# A nanobody against a Bradyrhizobium DUF6894 family protein

The starting design is a nanobody that rests its CDR2 and CDR3 loops against a helix and neighbouring loops of its target, a DUF6894 family protein from Bradyrhizobium. All structures and binding effects here come from computer prediction, and none has been measured.

Target sequence: MEHAARLGILELMPKYFFHVHSAKPSHDEVGEDLPDDETAWRAATRLVGEVMRDINGKFRPGQDWSLEVTNEARKPIYFITIGSRKLA

Starting design: QVQLVESGGGSVQAGGSLRLSCAASGYTLSDLNTGWFRQAPGKEREGVAALNRNIGLTYYADSVKGRFTVSLDNAKNTVYLQMNSLKPEDTALYYCAATSKNQIFWFKPERYDYWGQGTQVTVSA

Here is the predicted structure of the unmutated complex.
Amino acid sequence: MEHAARLGILELMPKYFFHVHSAKPSHDEVGEDLPDDETAWRAATRLVGEVMRDINGKFRPGQDWSLEVTNEARKPIYFITIGSRKLA
Amino acid sequence: QVQLVESGGGSVQAGGSLRLSCAASGYTLSDLNTGWFRQAPGKEREGVAALNRNIGLTYYADSVKGRFTVSLDNAKNTVYLQMNSLKPEDTALYYCAATSKNQIFWFKPERYDYWGQGTQVTVSA
Repeated sequence: MEHAARLGILELMPKYFFHVHSAKPSHDEVGEDLPDDETAWRAATRLVGEVMRDINGKFRPGQDWSLEVTNEARKPIYFITIGSRKLA
Repeated sequence: QVQLVESGGGSVQAGGSLRLSCAASGYTLSDLNTGWFRQAPGKEREGVAALNRNIGLTYYADSVKGRFTVSLDNAKNTVYLQMNSLKPEDTALYYCAATSKNQIFWFKPERYDYWGQGTQVTVSA
């Protein structure tokens, strides 16, 4: 195993952080080792789904909710926002 | 403060069944995401089963699918792990874990805030 540079990449996965911005925010200090940005995006969409089910109707019209994914350099790479409104 | 106490471990022959219990105090379990983890000697702690606090969605490691079932009894504030068709490789110290945080990383121990002390399961050939 003498592909240290390539093997280092294969043995060390990028780390991604999933931050929730809402009335009850959640800053992610743990992070998740994922192979690439696409995997992080899929994880983000799953997290959004779980949150929406978890609030059980507590997400009211007009409330803002968003999820920000940052990479290991702490740069934002994805942003999902969920808005809603009451009509009449 | 949340306290988790596991029980129901023991010795059983291969093919047998056990039901583990995790009784909680200090918090209502239906408001917590819960997971079962196990650790065999010389191995890393691994996720076995988990219960999403929302509507009881459940998740299982491939190695236990179809054999293990997690459930919640709200009245007793207790989560169960029913283990059927047990195999010697299921031998491990089993831990109950819980968190109030939303998550999708069900089998990452670092995502859980509260832990029991574990209950031993031994499956003899």

Numbering runs sequentially along each chain, without an antibody scheme. Residues belong to the binder unless marked as the target's.

In CDR2, Asn52 and Tyr59 hydrogen-bond to target Glu50, and Arg53 forms a salt bridge with target Asp54. In CDR3, Ile104 lies along the helix, Phe105 reaches target Phe18, and Lys108 and Arg111 meet the target's acidic loop from Asp28 to Glu32. Each round changes the parent, meaning the best design so far.

## CDR2 and the target helix

Does I55S weaken or strengthen the binder's grip? It greatly strengthens the predicted grip, and the variant becomes the parent. Both isoleucine and serine only graze target Arg53, but Asn54 gains a hydrogen bond to target Glu50, Asn102 settles against that glutamate, and Glu110 meets target Val30. A smaller, polar side chain may let the loops seat better.

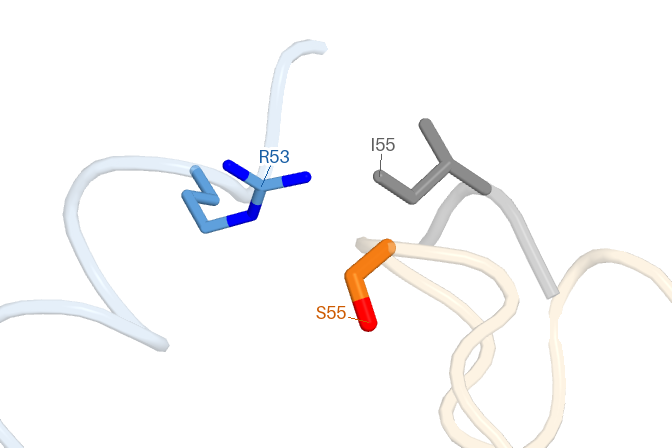
I55S beside target Arg53, with the old side chain gray, the new one orange and the target's residues blue. Each close-up shows one of several predicted models, with close polar atoms joined by dashes; the text goes by what most predictions agree on, which may be fewer bonds.

Which binds more strongly, the parent or a variant with N52L and N54R? The parent, by a wide predicted margin. Both asparagines hydrogen-bond to target Glu50, so losing them together may unsettle CDR2. The variant has no reliable modelled position in which to check this.

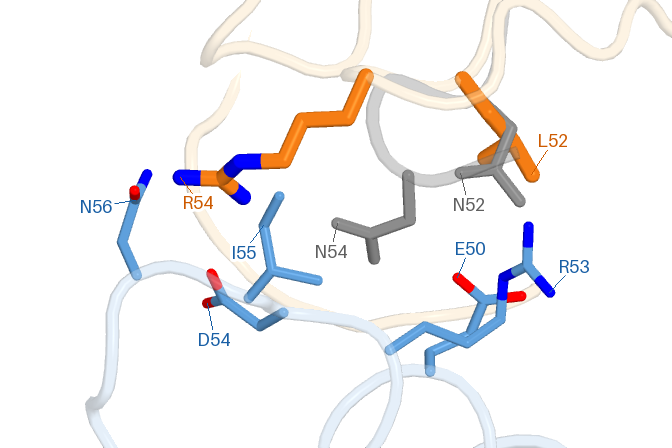
N52L and N54R, overlaid on the parent's pose, near target Glu50, Arg53 and Asp54.

Would R53Y with S55V impair recognition of the target? Yes, predicted recognition suffers badly, and no clear pose emerges. Tyrosine cannot reproduce the salt bridge from Arg53 to target Asp54, and valine returns a branched, greasy group to position 55. Either could be responsible.

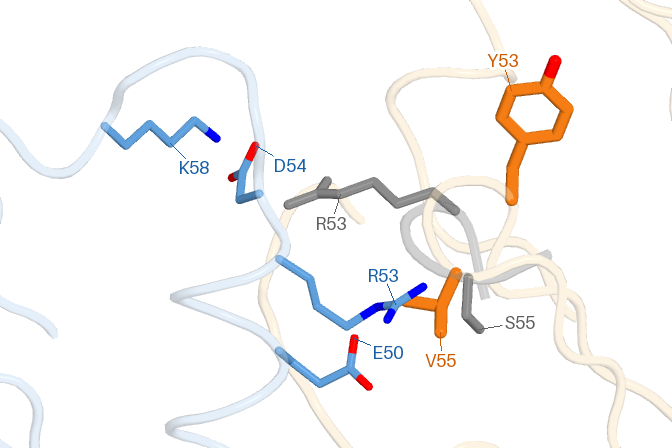
R53Y and S55V, overlaid on the parent's pose, near target Glu50, Arg53 and Asp54.

## CDR3, the acidic loop and the helix

Would skipping S55I with F105H mean missing a better binder? No, predicted binding falls sharply, with no dependable pose. Phe105 lies against target Phe18, Glu32 and Ala43, where histidine would be more polar. However, undoing the first round could explain the loss by itself.

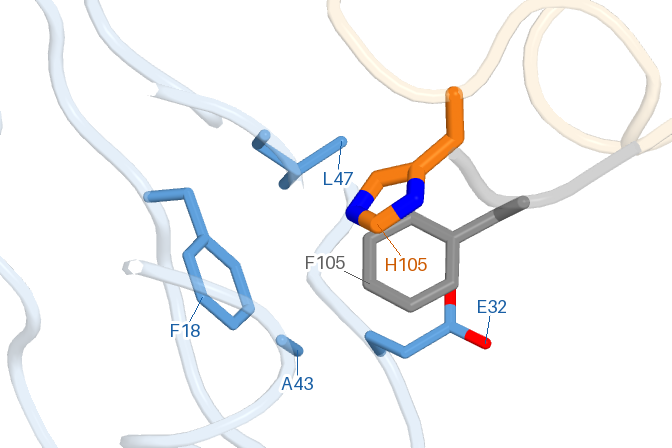
F105H with target Phe18, Glu32, Ala43 and Leu47.

Is the combination of D31Y, N52K and R111K worth pursuing? No, it is predicted to bind far worse and cannot be placed with confidence. Asp31 in CDR1 only brushes target Asn56, while Asn52 bonds to target Glu50. Arg111 bridges target Asp28 and Glu32 and bonds to the target's Gly31 backbone, a network that lysine's single amino group may struggle to maintain.

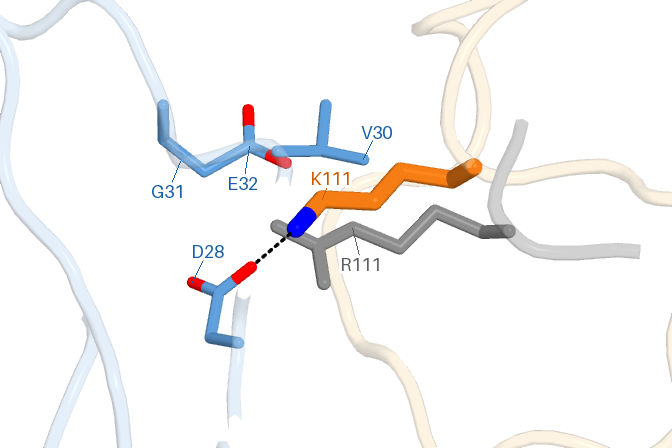
R111K with target Asp28, Val30, Gly31 and Glu32.

Do N54R, N102D and F105S together loosen or tighten the grip? They tighten it greatly in the prediction, and all three carry forward. The binder shifts position. Arg54 trades asparagine's bonds to target Glu50 for a salt bridge with target Asp54, packing on target Val51 and a backbone bond with target Ile55. Asp102 leaves target Glu50 and Val51 to hydrogen-bond with target Trp65. Ser105 gives up phenylalanine's packing and bonds to target Glu32.

Elsewhere, Asp31 pairs with target Lys58 and Tyr59 bonds to target Glu50, while Arg53 loses its salt bridge and Ile104 its packing on target Arg46. The new polar pairings plausibly suit this charged surface, but no single change can take the credit.

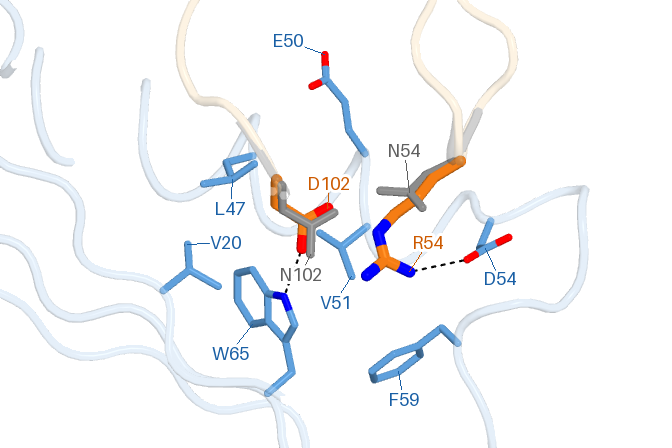
N54R and N102D, with the old binder overlaid on the new pose, near target Val51, Asp54 and Trp65.

How does S55I alone rank against this parent? The parent is predicted to bind far more strongly. Ser55 sits at the fringe of target Glu50, Arg53 and Ile55, yet isoleucine leaves no convincing pose. As in the first round, a bulky, branched group seems to suit this spot poorly.

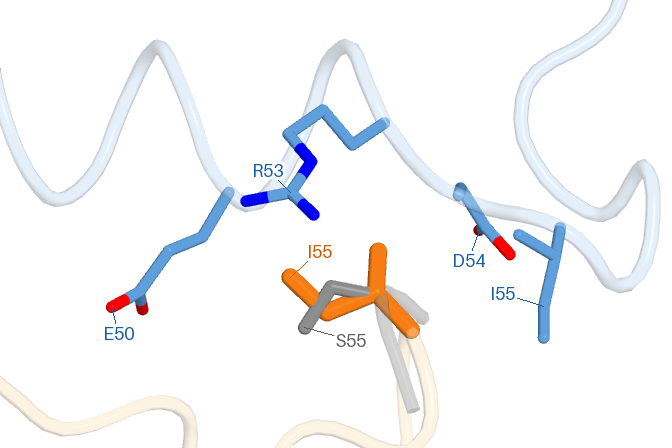
S55I with target Glu50, Arg53, Asp54 and Ile55.

Is it true that S30G, S105D and R111I would impair recognition? Yes, the predicted loss is large and the pose uncertain. Ser30 only skims target Asn56 and Lys58. The likelier trouble is at the acidic loop, where isoleucine removes Arg111's salt bridges and aspartate would bring negative charge to Ser105's partner, target Glu32.

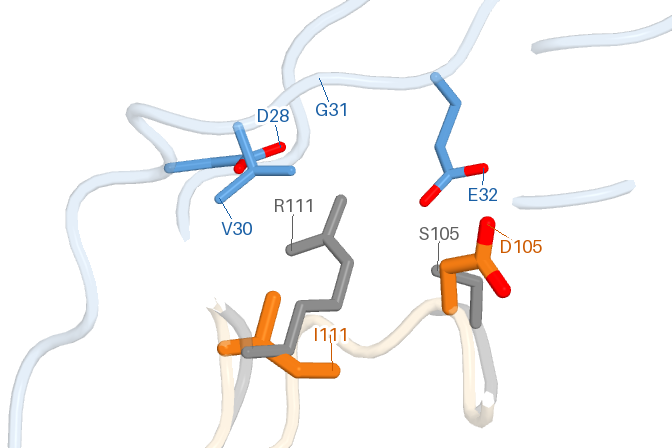
S105D and R111I, overlaid on the parent's pose, near target Asp28, Val30 and Glu32.

Would leaving out R54E with K108Y sacrifice a better binder? No, predicted binding declines steeply, without a trustworthy pose. Glutamate reverses the charge facing target Asp54. Tyrosine removes a lysine that pairs with target Glu32 and bonds to the target's Gly31 backbone, so both loops probably lose an anchor.

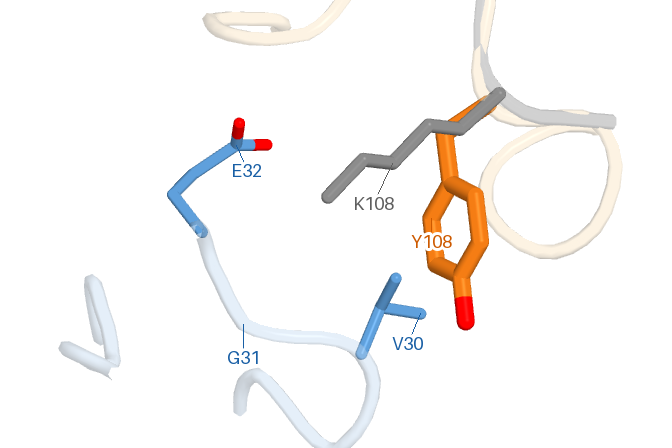
K108Y, overlaid on the parent's pose, near target Val30, Gly31 and Glu32.

Is R54D with K108Y worth taking further? No, it too is predicted to bind far worse, with its placement unresolved. The shorter acid gives up the same salt bridge to target Asp54. Because K108Y appears in both rounds, its share of the loss remains unknown.

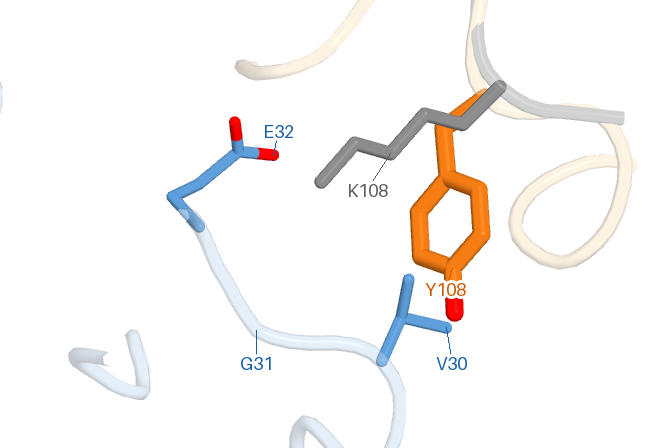
K108Y, overlaid on the parent's pose, beside the target loop from Val30 to Glu32.

## Around the end of the helix

What do N52L, R54D and Q103A do to the grip? They weaken it in the prediction, though less drastically. Positions 52 and 103 still just graze target Glu50 and Leu47, respectively. Asp54 keeps the contact with target Val51 and the backbone bond to target Ile55, but probably repels target Asp54. Asp102 also loses its bond to target Trp65, and new contacts from Ser30 and Ser55 apparently fail to compensate.

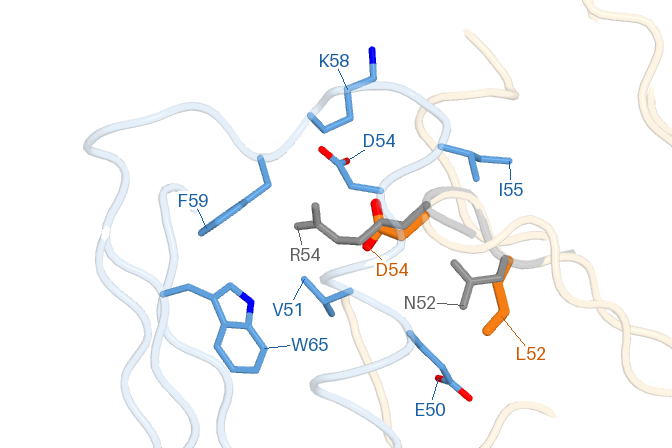
N52L and R54D near target Glu50, Val51, Asp54 and Ile55.

Which comes out ahead, the parent or R54Y with G56V and S105R? The parent is predicted to be far stronger, and the variant finds no settled position. Tyrosine forfeits the salt bridge to target Asp54, and valine may crowd Gly56's spot near target Ile55. Arginine could complement target Glu32 but is much larger than Ser105.

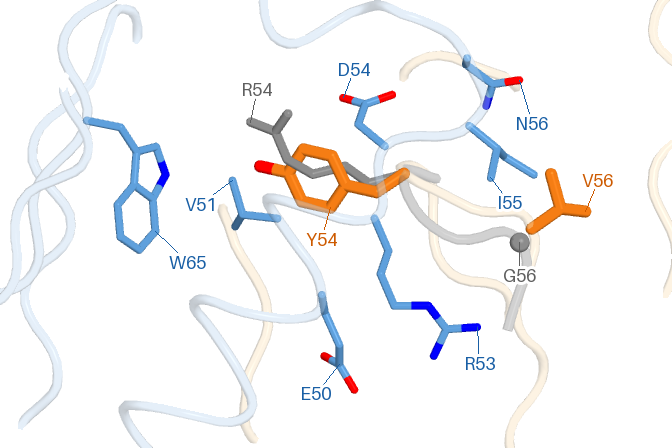
R54Y and G56V, overlaid on the parent's pose, near target Val51, Asp54 and Ile55.

Would S55V, Q103V and K108G harm recognition? Yes, severely, according to a prediction that yields no firm pose. Gln103 hardly meets target Leu47, so it has little contact to lose. Removing Lys108's salt bridge to target Glu32 and putting a branched group at 55 are more plausible causes.

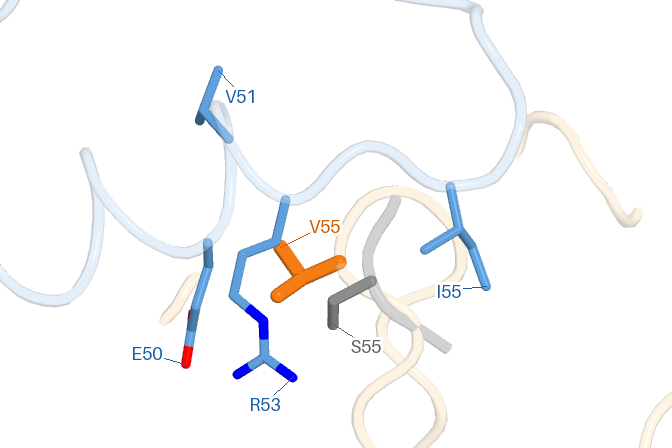
S55V, overlaid on the parent's pose, near target Glu50, Arg53 and Ile55.

Would passing over N52K with Q103I mean missing an improvement? No, predicted binding drops a long way. Lys52 reaches further than asparagine, lying against target Glu50 and pairing with target Asp54, while Ile103 stays peripheral. However, Arg54 loses its hold on target Asp54 and Val51, and Asp31 its bridge to target Lys58. The lysine may simply compete with a better-placed arginine.

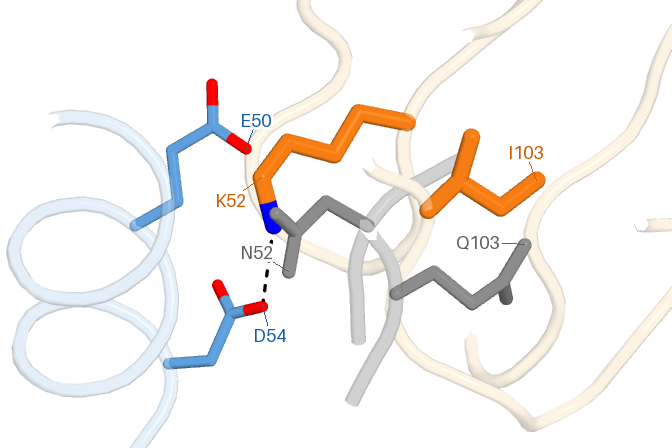
N52K and Q103I with target Glu50 and Asp54.

Does S55K merit pursuing? No, it is predicted to bind worse. Lysine presses against target Glu50 and Arg53, which serine only skims, and Arg54 gains contact with that glutamate. Its positive charge lands near target Arg53, however, and repulsion or bulk may outweigh the added contact.

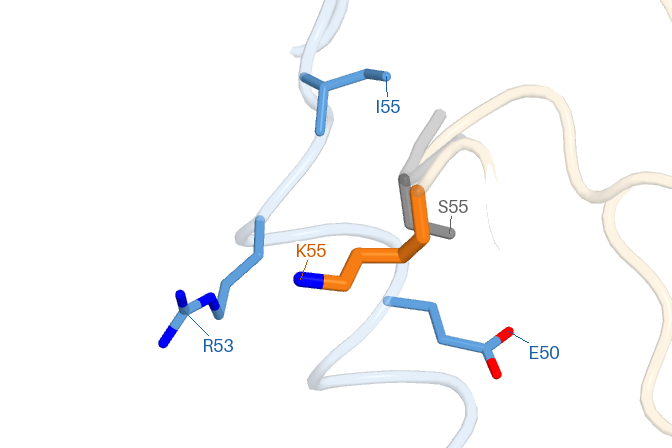
S55K with target Glu50, Arg53 and Ile55.

## Across both binding loops

Do R54W, L57Q and R111D strengthen or weaken the grip? They greatly weaken the predicted grip, leaving no credible pose. Leu57 has little contact with target Glu50 and Arg53. The other changes probably matter more, since they remove salt bridges to target Asp54, Asp28 and Glu32 and put an acid opposite the last two.

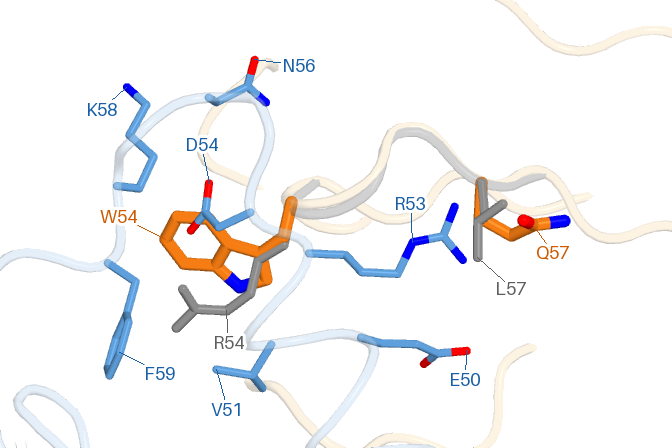
R54W and L57Q, overlaid on the parent's pose, near target Glu50, Arg53 and Asp54.

How does R54L with Y59R compare with the parent? The parent is predicted to bind much more strongly. Leu54 touches target Val51 and Lys58 and keeps the backbone bond, but cannot form a salt bridge. Arg59 exchanges tyrosine's bond to target Glu50 for a position near the like-charged target Arg46, and Asp102 loses target Trp65. Added packing from Ser55 and Trp106 seems insufficient to offset this.

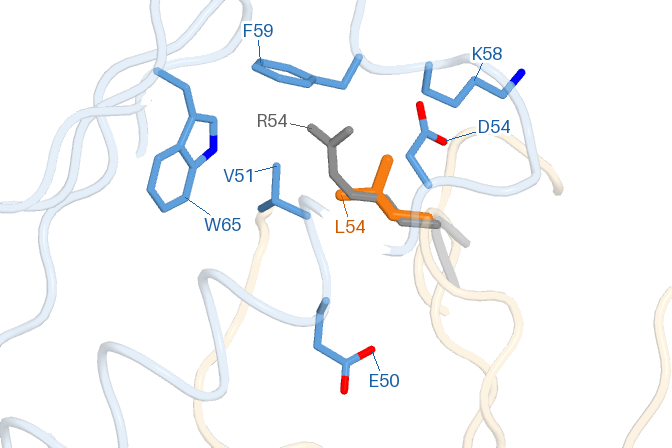
R54L with target Val51, Asp54 and Lys58.

Would N52L with L57R impair recognition? No, predicted recognition improves, and this variant becomes the parent. Leu52 rests on target Glu50, which asparagine only grazed. Arg57 makes closer contact than leucine with target Arg53, despite their like charges. Tyr59 loses its bond to target Glu50, but Ser55 gains two and Arg54 packs there as well.

A snugger fit around that glutamate may explain the gain, although neither change is isolated. Leu52 and Arg54 fared badly together in the second round, so their value appears to depend on the surrounding residues.

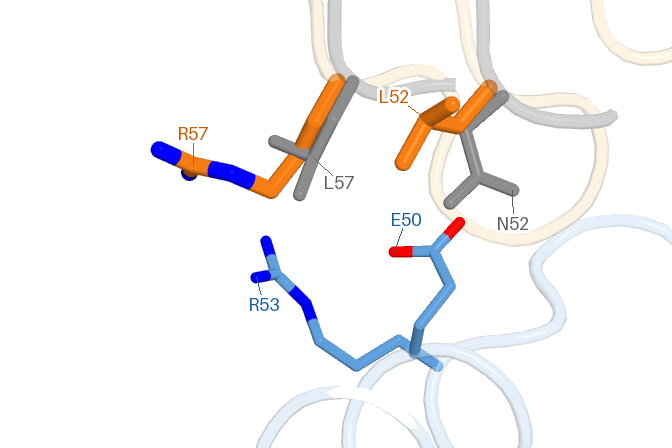
N52L and L57R with target Glu50 and Arg53.

Would omitting D31N, D102L and I104N cost a better binder? No, predicted binding falls heavily and the pose becomes unreliable. The changes remove the charge paired with target Lys58, the hydrogen bond to target Trp65, and the greasy side chain against target Phe18, Ala43 and Leu47. Any of these could contribute.

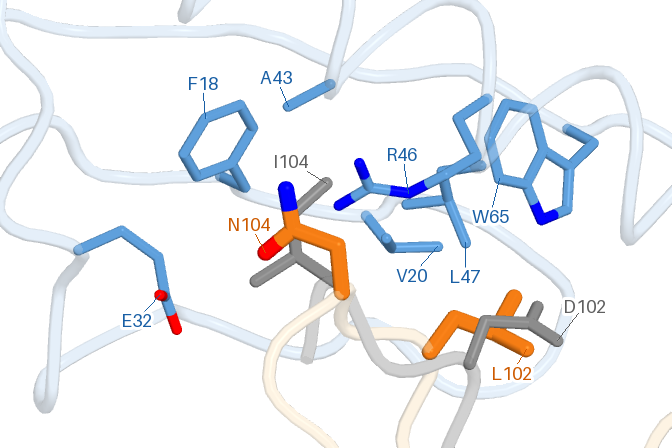
D102L and I104N, overlaid on the parent's pose, near target Phe18, Leu47 and Trp65.

## The whole interface

The best design carries N52L, N54R, I55S, L57R, N102D and F105S. It is predicted to bind far better than the start, with a confidently modelled interface.

Final design: QVQLVESGGGSVQAGGSLRLSCAASGYTLSDLNTGWFRQAPGKEREGVAALLRRSGRTYYADSVKGRFTVSLDNAKNTVYLQMNSLKPEDTALYYCAATSKDQISWFKPERYDYWGQGTQVTVSA

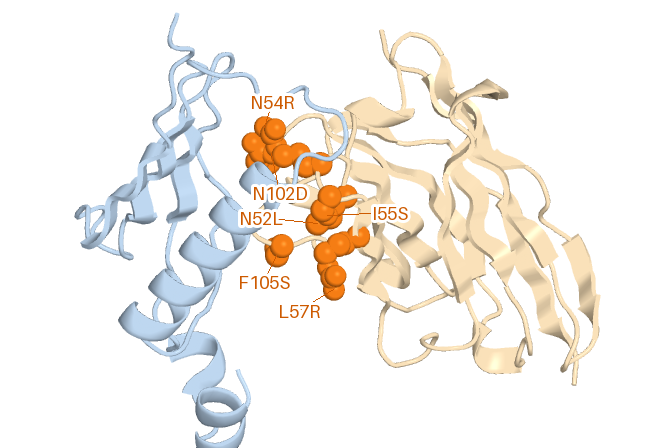
The final complex, with the target pale blue, the binder pale orange and side chains that differ from the start as orange spheres.

The predictions favor positive side chains opposite the target's acids: Arg54 at target Asp54, and Lys108 and Arg111 at the loop holding target Asp28 and Glu32. Between them, hydrophobic Ile104 covers target Phe18, Ala43 and Leu47. Polar partners complete the fit, with Asp31 at target Lys58, Asp102 at target Trp65 and Ser105 at target Glu32. Most of these preferences are inferred from combined changes.

Single changes give the clearest evidence at position 55, where small, polar serine is favored over isoleucine and lysine. In the best design it bonds to target Glu50, flanked by Leu52 and Arg57. The predictions discourage bulk at 55, acids facing the target's acids, replacing the charged anchors, and new salt bridges that come at the expense of existing ones.